A methionine on one of the target's helices meets two loops of the starting nanobody at once, CDR2 and CDR3. The target is a bacterial protein of the nuclear transport factor 2 family. All structures and binding changes here come from a computer model judging predicted interfaces, and none is measured.

Target: MSDTTTDALREITEARAIEILKAKYFRLLDTKQWDAWRALFTDDFEGTYEGPHPDIQFSSADEMVAMNRKMLADASTVHHGHTPEIDLTGADTATGIWAMVDIVKLGDGFTGYGHYHDEYRKVNGEWKIAKTHLRRTVVEPGTPREA

Starting nanobody: QVQLQESGGGLVMTGGSLRLSCAVSGRTDDNLDMAWFRQAPGKEREFVSGMIELLDSTYSADSVKDRFTISRDKTKNTVYLQMNSLKPEDTAVYYCAASRSSGFLLNTEERFYYYWGQGTQVTVSS

The two are predicted to dock like this:
Amino acid sequence: MSDTTTDALREITEARAIEILKAKYFRLLDTKQWDAWRALFTDDFEGTYEGPHPDIQFSSADEMVAMNRKMLADASTVHHGHTPEIDLTGADTATGIWAMVDIVKLGDGFTGYGHYHDEYRKVNGEWKIAKTHLRRTVVEPGTPREA
Amino acid sequence: QVQLQESGGGLVMTGGSLRLSCAVSGRTDDNLDMAWFRQAPGKEREFVSGMIELLDSTYSADSVKDRFTISRDKTKNTVYLQMNSLKPEDTAVYYCAASRSSGFLLNTEERFYYYWGQGTQVTVSS
Repeated sequence: MSDTTTDALREITEARAIEILKAKYFRLLDTKQWDAWRALFTDDFEGTYEGPHPDIQFSSADEMVAMNRKMLADASTVHHGHTPEIDLTGADTATGIWAMVDIVKLGDGFTGYGHYHDEYRKVNGEWKIAKTHLRRTVVEPGTPREA
Repeated sequence: QVQLQESGGGLVMTGGSLRLSCAVSGRTDDNLDMAWFRQAPGKEREFVSGMIELLDSTYSADSVKDRFTISRDKTKNTVYLQMNSLKPEDTAVYYCAASRSSGFLLNTEERFYYYWGQGTQVTVSS
């Protein structure tokens, strides 16, 4: 196999690994597997949830997991991402932009639409999420209101 | 059924202070997002200040953010709006509002709040 073919296969394989990482992010969050979800993030992870409201900022993965665990304990959720733009920015670094929808059924609930802007780092041969910036551009109430 | 009742409104002079109270009854084990809205004569109802109960997170509209503070007394099931340095443009009916859902969002639009009090009048005179 030529060096050019090997490089292309490696790039495809690395992008596929990142897609699997993000798929686990969604599934483990929705199934409330908090320890497994935590393991997807780097130790120096930081994150932001941005929307038509004040930003929520996390200086660590433990902080983000603790808030999600507390807020979603009694919720049913769906988090879906799709149409990713994955860029391998170095041997152990990458970025991803994911279109997304989330449905949170907790009391009155909400549906959100927007994009994840993620940074990934390969740690001991395994891709992890180093930064997440969720930008919700549309949020709708989960229970329709009478007009 | 979640029920909300405001109190503490009245007439106050410019530069004065008032504390509004919102008594919360009929709640279940659900967490509540709480907000204060106001409506001046001839204007649309607008967001003033809000709180995600579970997180003790608060946010106030830019027009009031250094003057108004939302808070709660967990033991009395009561939410407060402390209003300082009052101005004539703060004259409005003030409404307490709630939703049983937060989902990480402190929403500033009234369409996200399902439970409303009947309002309390605040009048700021010069």

Numbering runs sequentially along each chain rather than by an antibody scheme. Mutated residues are the binder's, and the partners they touch are the target's. Each variant builds on the running best and is compared with it.

Q: What comes of lysine in place of Leu54 in CDR2, which lies against Lys70 and that methionine, Met71, with leucine in place of Thr108 in CDR3, which grazes Pro52?

A: Predicted affinity rises, and both mutations are kept. Lys54 retains the old contacts and adds a hydrogen bond to Lys70's backbone, while the binder's Leu108 and Leu106 settle against Pro54. Either the bond or the nonpolar contact could be responsible.

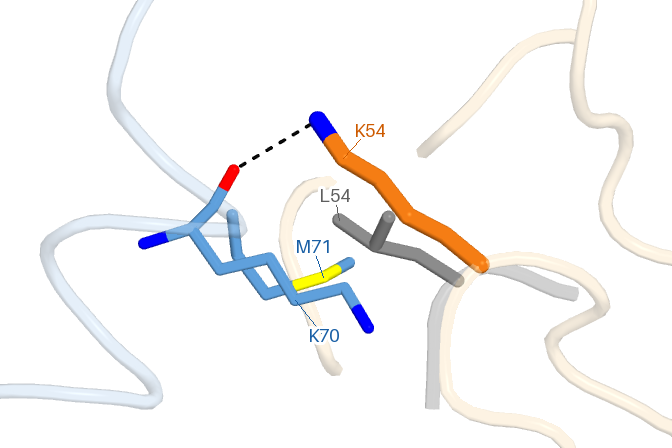
Lysine in place of Leu54 beside target Lys70 and Met71, with the old side chain gray, the new orange and target residues blue. These views use one predicted model apiece and draw its polar contacts as dashes; some don't hold up in repeat predictions, and the text doesn't count them.

Q: In CDR3, Arg111 forms a salt bridge with Glu140 and bonds to Val139's backbone, while Tyr114 touches Asp108, Thr143 and Arg145. What about histidine in place of Arg111 and leucine in place of Tyr114?

A: The variant is far less likely to bind, by the model, and is dropped. It cannot be reliably placed on the target. Histidine is shorter than arginine and mostly uncharged, so a lost salt bridge is one possible cause.

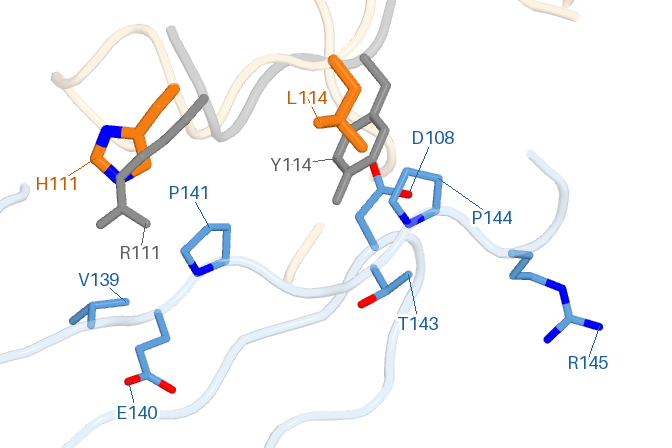
The mutations at 111 and 114, with target Asp108 and Val139 through Arg145.

Q: CDR3's Phe104 rests among Tyr49, Met67, Met71 and Leu72. How does valine in place of Phe104 fare, alongside histidine in place of Tyr114, the neighbor of Asp108?

A: The pair is predicted to weaken binding and is discarded. Val104 reaches only the methionines, and His114 just brushes Asp108. Both smaller side chains cover less surface, which probably explains the loss.

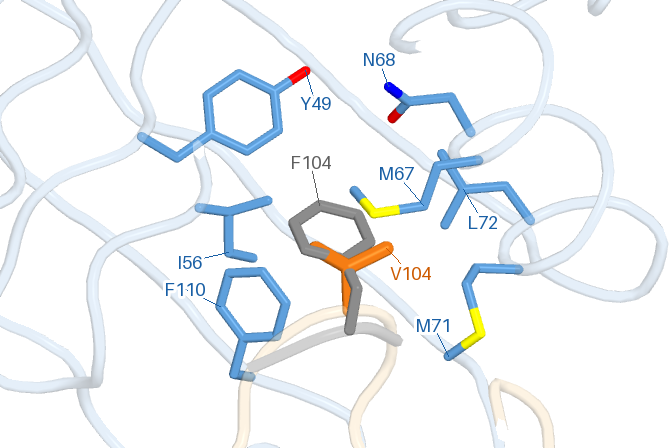
Valine in place of Phe104, with target residues including Tyr49, Met67, Met71 and Leu72.

Q: CDR3's Ser101 shares a backbone hydrogen bond with Asp108, and Phe112 lies along Val139, Glu140 and Pro141. What follows from alanine in place of Ser101 and valine in place of Phe112?

A: Predicted affinity falls steeply, so neither stays. The model finds no dependable arrangement for the complex. Valine may be too short to cover that strand, but the alanine could also be at fault.

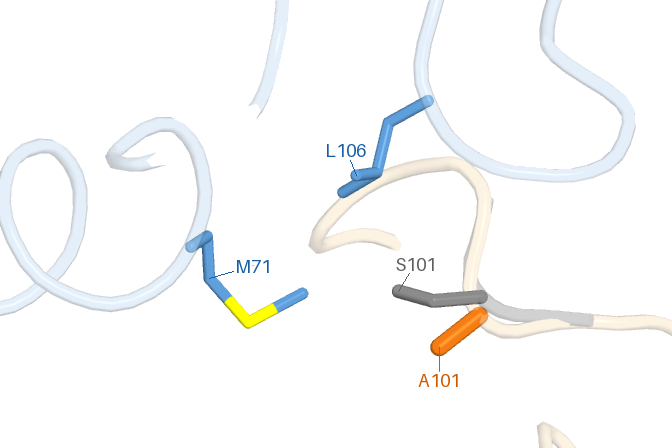
Alanine in place of Ser101, near target Met71 and Leu106.

Q: What about arginine in place of Gly103, lightly touching Met71 and Leu72, tyrosine in place of Phe104, beside Tyr49 and the methionines, and valine in place of Leu108, against Pro54?

A: These CDR3 mutations are predicted to destabilize the complex severely and are rejected. Tyr104 sits by Phe110 and Arg136 instead, Arg103 makes only glancing contacts, and Val108 leaves Pro54. The bulky arginine or the added hydroxyl may push the ring out of its nonpolar seat.

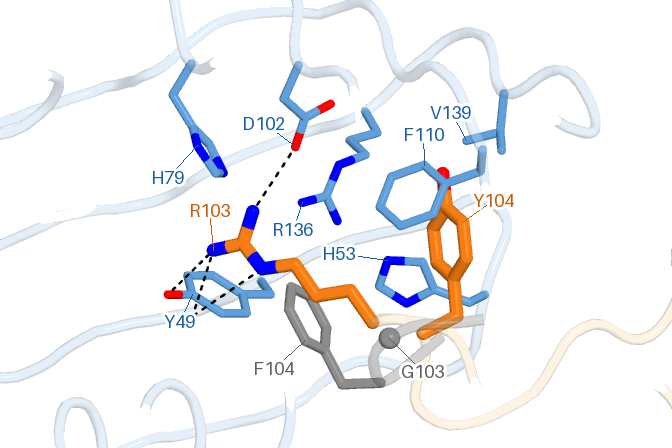
The mutations at 103 and 104, with target residues including Tyr49, Phe110 and Arg136.

Q: CDR2's Leu55 touches Met67 and Met71. What happens with threonine in place of Leu55 and tyrosine in place of Ser101, the backbone partner of Asp108?

A: This is expected to hurt badly, and the running best stands. Thr55 touches only Lys70. Tyr101 contacts Met71 and Leu106 and bonds to Met71's backbone, but gives up Asp108. Small, polar threonine is probably a poor cover for methionines.

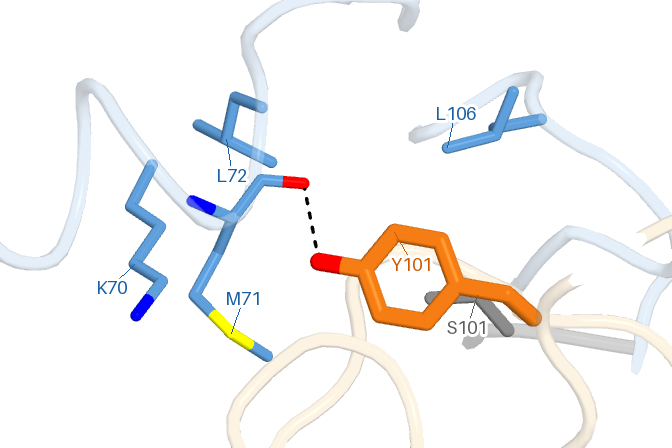
Tyrosine in place of Ser101, with target Lys70, Met71, Leu72 and Leu106.

Q: And lysine in place of Ser101, by Asp108, with phenylalanine in place of both Glu110, which skims Arg145, and Tyr114, which bonds to Thr143's backbone?

A: The model makes binding much less likely, and nothing carries forward. Lys101 moves its backbone bond to Gly107, and the binder's Phe110 finds no lasting partner. Phe114 touches Asp108 and Pro144 without a hydrogen bond. Disturbed polar contacts may contribute.

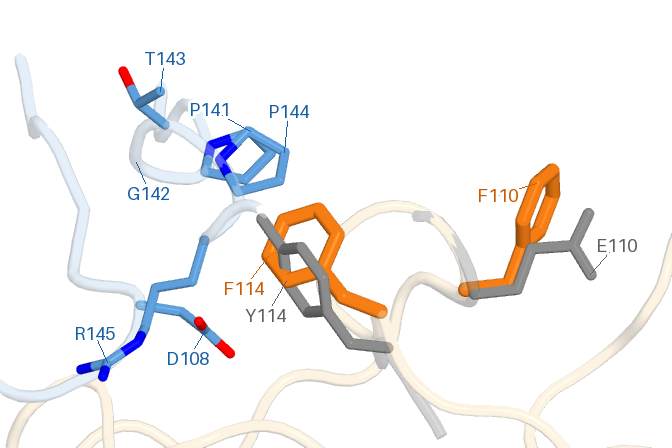
Phenylalanines at 110 and 114, with target Asp108 and Pro141 through Arg145.

Q: What of glutamine in place of Lys54, hydrogen-bonded to Lys70, and tyrosine in place of CDR3's Leu105, nestled against His53, Phe110 and Val139?

A: Together they are predicted to strengthen binding and join the running best. Gln54 keeps only Met71. Tyr105 leaves Val139 but adds Tyr49, Ile56 and a hydrogen bond to Arg136, while the binder's Arg100 takes over Ser101's backbone bond to Asp108. The ring's wider reach may explain the gain, though glutamine also removes a positive charge beside Lys70.

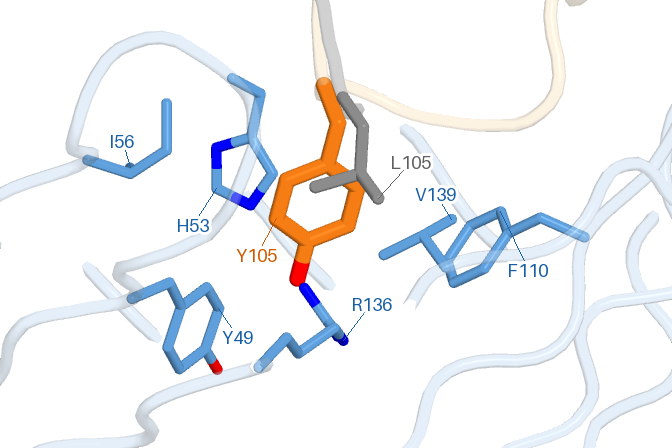
Tyrosine in place of Leu105, with target Tyr49, His53, Ile56, Phe110, Arg136 and Val139.

Q: CDR2's Tyr59 leans on Pro54, and CDR3's Leu106 brushes it. What comes of arginine in place of Tyr59, tryptophan in place of Leu106, and glutamate in place of Phe112, which covers Val139 through Pro141?

A: Predicted affinity falls sharply, and all are dropped. No trustworthy pose emerges, leaving the cause uncertain. Charges replace rings that lay against prolines, and glutamate might also repel the target's Glu140.

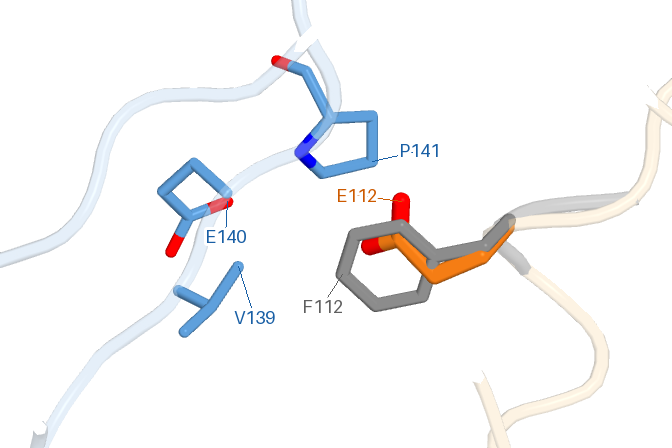
Glutamate in place of Phe112, laid onto the earlier design's pose beside target Val139, Glu140 and Pro141.

Q: How about leucine in place of both Phe112, on that same strand, and Tyr114, now touching Asp108 and Pro144?

A: Predicted affinity is about unchanged, and the running best stays. The binder shifts, bringing Leu112 to Pro141 and Pro144, and Leu114 to Arg145 and Glu146. New CDR2 contacts may offset Arg100's lost bonds to Asp108. Neither ring appears indispensable in this design.

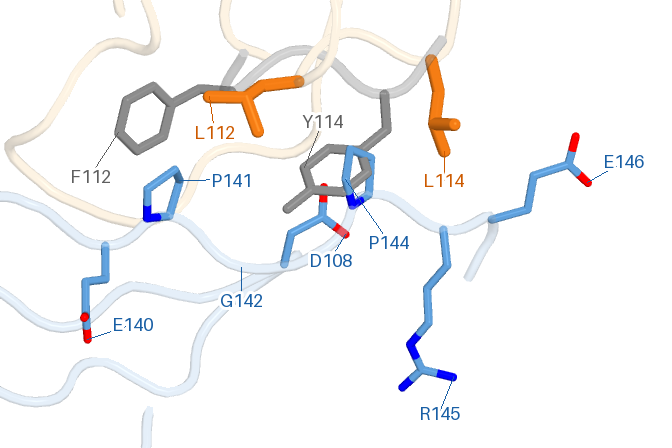
Leucines at 112 and 114, with target residues including Asp108, Pro141, Pro144 and Arg145.

Q: What follows from methionine in place of Tyr105, the partner of Arg136, and glutamine in place of Leu108, which rests on His53 and Pro54?

A: The pair is predicted to weaken binding greatly and is set aside. Met105 remains well surrounded but loses Tyr49, Ile56 and the hydrogen bond. Gln108 merely grazes Pro52, suggesting that a polar side chain suits this proline-rich loop poorly.

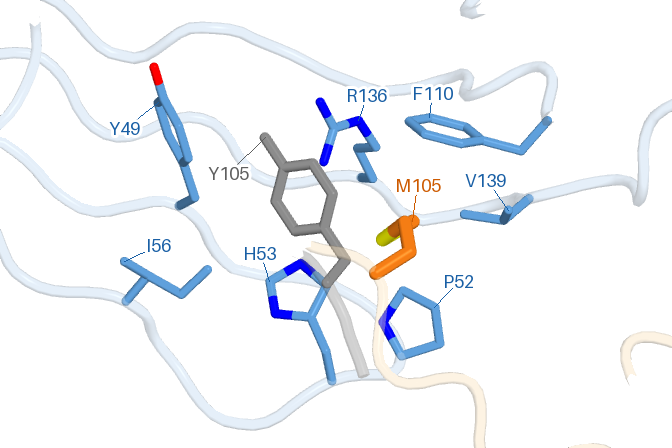
Methionine in place of Tyr105, with target residues including Tyr49, Ile56, Phe110 and Arg136.

Q: In CDR3, Leu106 only skirts His53 and Pro54, and Tyr115 has no consistent partner. What about serine in place of Leu106 and tryptophan in place of Tyr115?

A: A large fall in predicted affinity rules this variant out. Both new residues make faint contacts, and the binder's Tyr105 loses Tyr49 and Ile56. The direct contacts explain little, so loop shape may be involved.

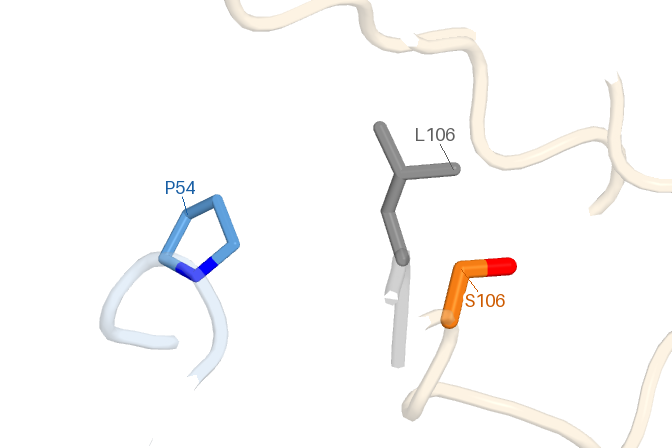
Serine in place of Leu106, near target Pro54.

Q: Within CDR3, what happens with valine in place of Ser99, which grazes Asp108, leucine in place of Tyr105, bonded to Arg136, and methionine in place of Asn107, which has no regular partner?

A: The combination is predicted to stabilize the complex and becomes the running best. Val99 meets Asp108, Met107 lies against Pro52 and Phe110, and the binder's Leu108 gains a backbone bond with Pro52. Leu105 holds only His53 and Phe110, and Arg111 loses its salt bridge. Closer engagement of the proline loop plausibly outweighs those losses.

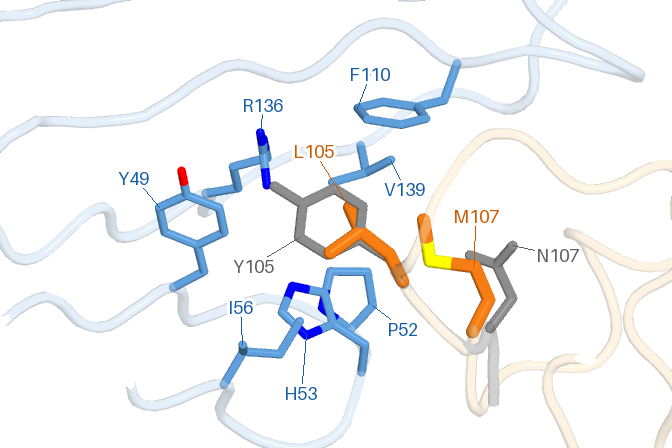
The mutations at 105 and 107, with target residues including Pro52, His53, Phe110 and Arg136.

Q: What of alanine in place of Gly103, lightly touching Met71, Leu72 and Leu106, and aspartate in place of Tyr114, which now spans Asp108, Pro141 and Pro144 and bonds to Gly142's backbone?

A: This is expected to hurt considerably and is not kept. Ala103 still makes only light contact. Asp114 puts a negative charge near the target's Asp108, and Arg100 loses a backbone bond there. Repulsion is a likely contributor.

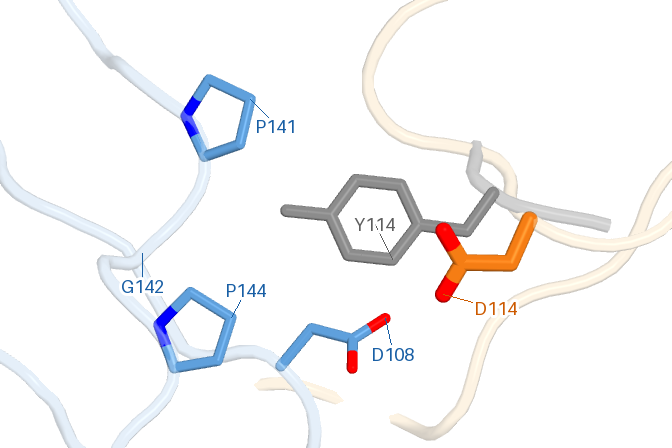
Aspartate in place of Tyr114, with target Asp108, Pro141, Gly142 and Pro144.

Q: Phe112 now touches Pro52, Val139 and Pro141. How does leucine in place of Phe112 fare with valine in place of Leu106, at the proline loop's edge, and lysine in place of Tyr115, just reaching Asp108?

A: By the model, the variant is much less likely to bind, so it is discarded. The pose moves, Leu112 keeps only Pro141, Val106 meets Pro54 and Lys115 has no stable contact. Leucine at 112 was tolerated earlier, so the accompanying mutations or the altered loop may matter.

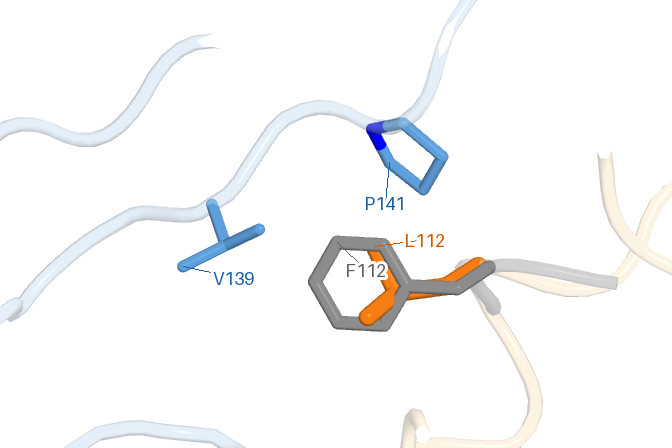
Leucine in place of Phe112 by target Val139 and Pro141, with the old binder laid onto the new pose.

Q: Phe104 is now surrounded by Tyr49, Ile56, Phe58, Met67, Asn68 and Met71. What about isoleucine in place of Phe104, methionine in place of Arg111, bonded to Val139's backbone, and arginine in place of Tyr115, near Asp108?

A: Predicted binding weakens markedly, and the running best is retained. Ile104 misses Phe58 and Asn68, Met111 trades the bond for contact with Pro141, and Arg115 finds no partner. The binder also loses its hold on Pro52. An underfilled pocket and the missing bond could both contribute.

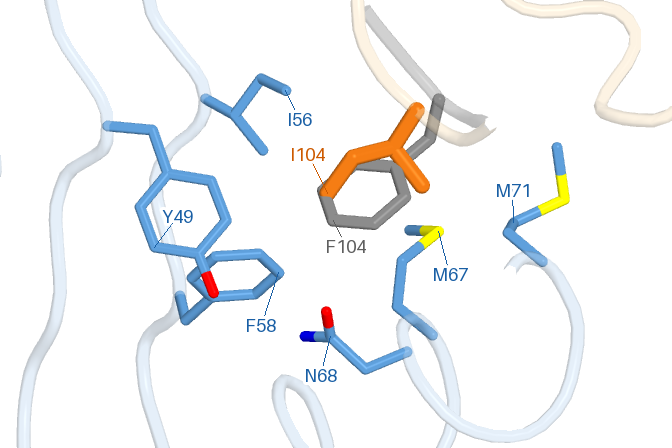
Isoleucine in place of Phe104, with target Tyr49, Ile56, Phe58, Met67, Asn68 and Met71.

Q: What comes of tyrosine in place of Leu55, against Met67, Lys70 and Met71, and histidine in place of CDR3's Arg100, which has backbone bonds and a salt bridge with Asp108?

A: The mutations are predicted to destabilize the complex substantially and are left out. Tyr55 loses Met67, and the binder's Gln54 leaves Met71. His100 keeps the backbone bonds but offers a hydrogen bond instead of the salt bridge. Weaker charge pairing and poorer helix coverage are both plausible causes.

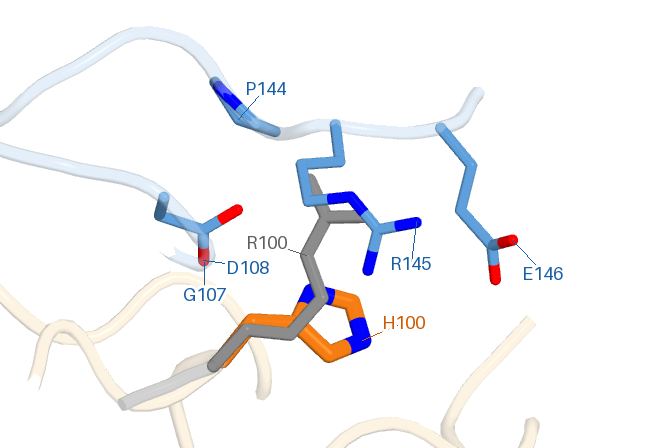
Histidine in place of Arg100, with target Gly107, Asp108, Pro144, Arg145 and Glu146.

The best design overall carries Gln54, Val99, Met107 and Leu108, with Leu105 restored. Its interface is confidently modelled, and its predicted binding is far stronger than the starting nanobody's.

Final sequence: QVQLQESGGGLVMTGGSLRLSCAVSGRTDDNLDMAWFRQAPGKEREFVSGMIEQLDSTYSADSVKDRFTISRDKTKNTVYLQMNSLKPEDTAVYYCAAVRSSGFLLMLEERFYYYWGQGTQVTVSS

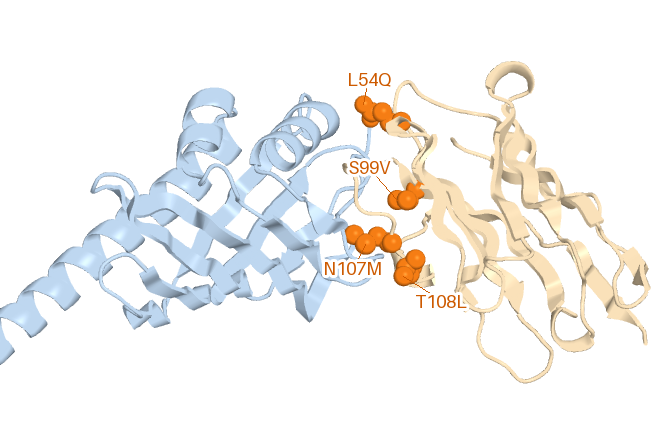
The final complex, with the target pale blue, the binder pale orange and side chains that differ from the start as orange spheres.

Because mutations always came in groups, single-position preferences are inferences. The predictions favor phenylalanine at binder position 104, filling the pocket between the target's Tyr49, Phe58 and helical methionines, with leucine at 55 covering those methionines. They favor nonpolar side chains at 107 and 108 against the target's Pro52 to Pro54 loop, and leucine or tyrosine at 105 beside its Phe110.

Around that core, the model prefers binder Arg100 paired with target Asp108, Ser102 and Arg111 bonding to the target's backbone, and sizeable nonpolar or aromatic residues at 112 and 114 near its Pro141 and Pro144. It argues against negative charge beside the target's Asp108 or Glu140, small or polar replacements at 55, 104 and 108, and changes to the binder's Ser101, Gly103 or Leu106, which may help shape CDR3.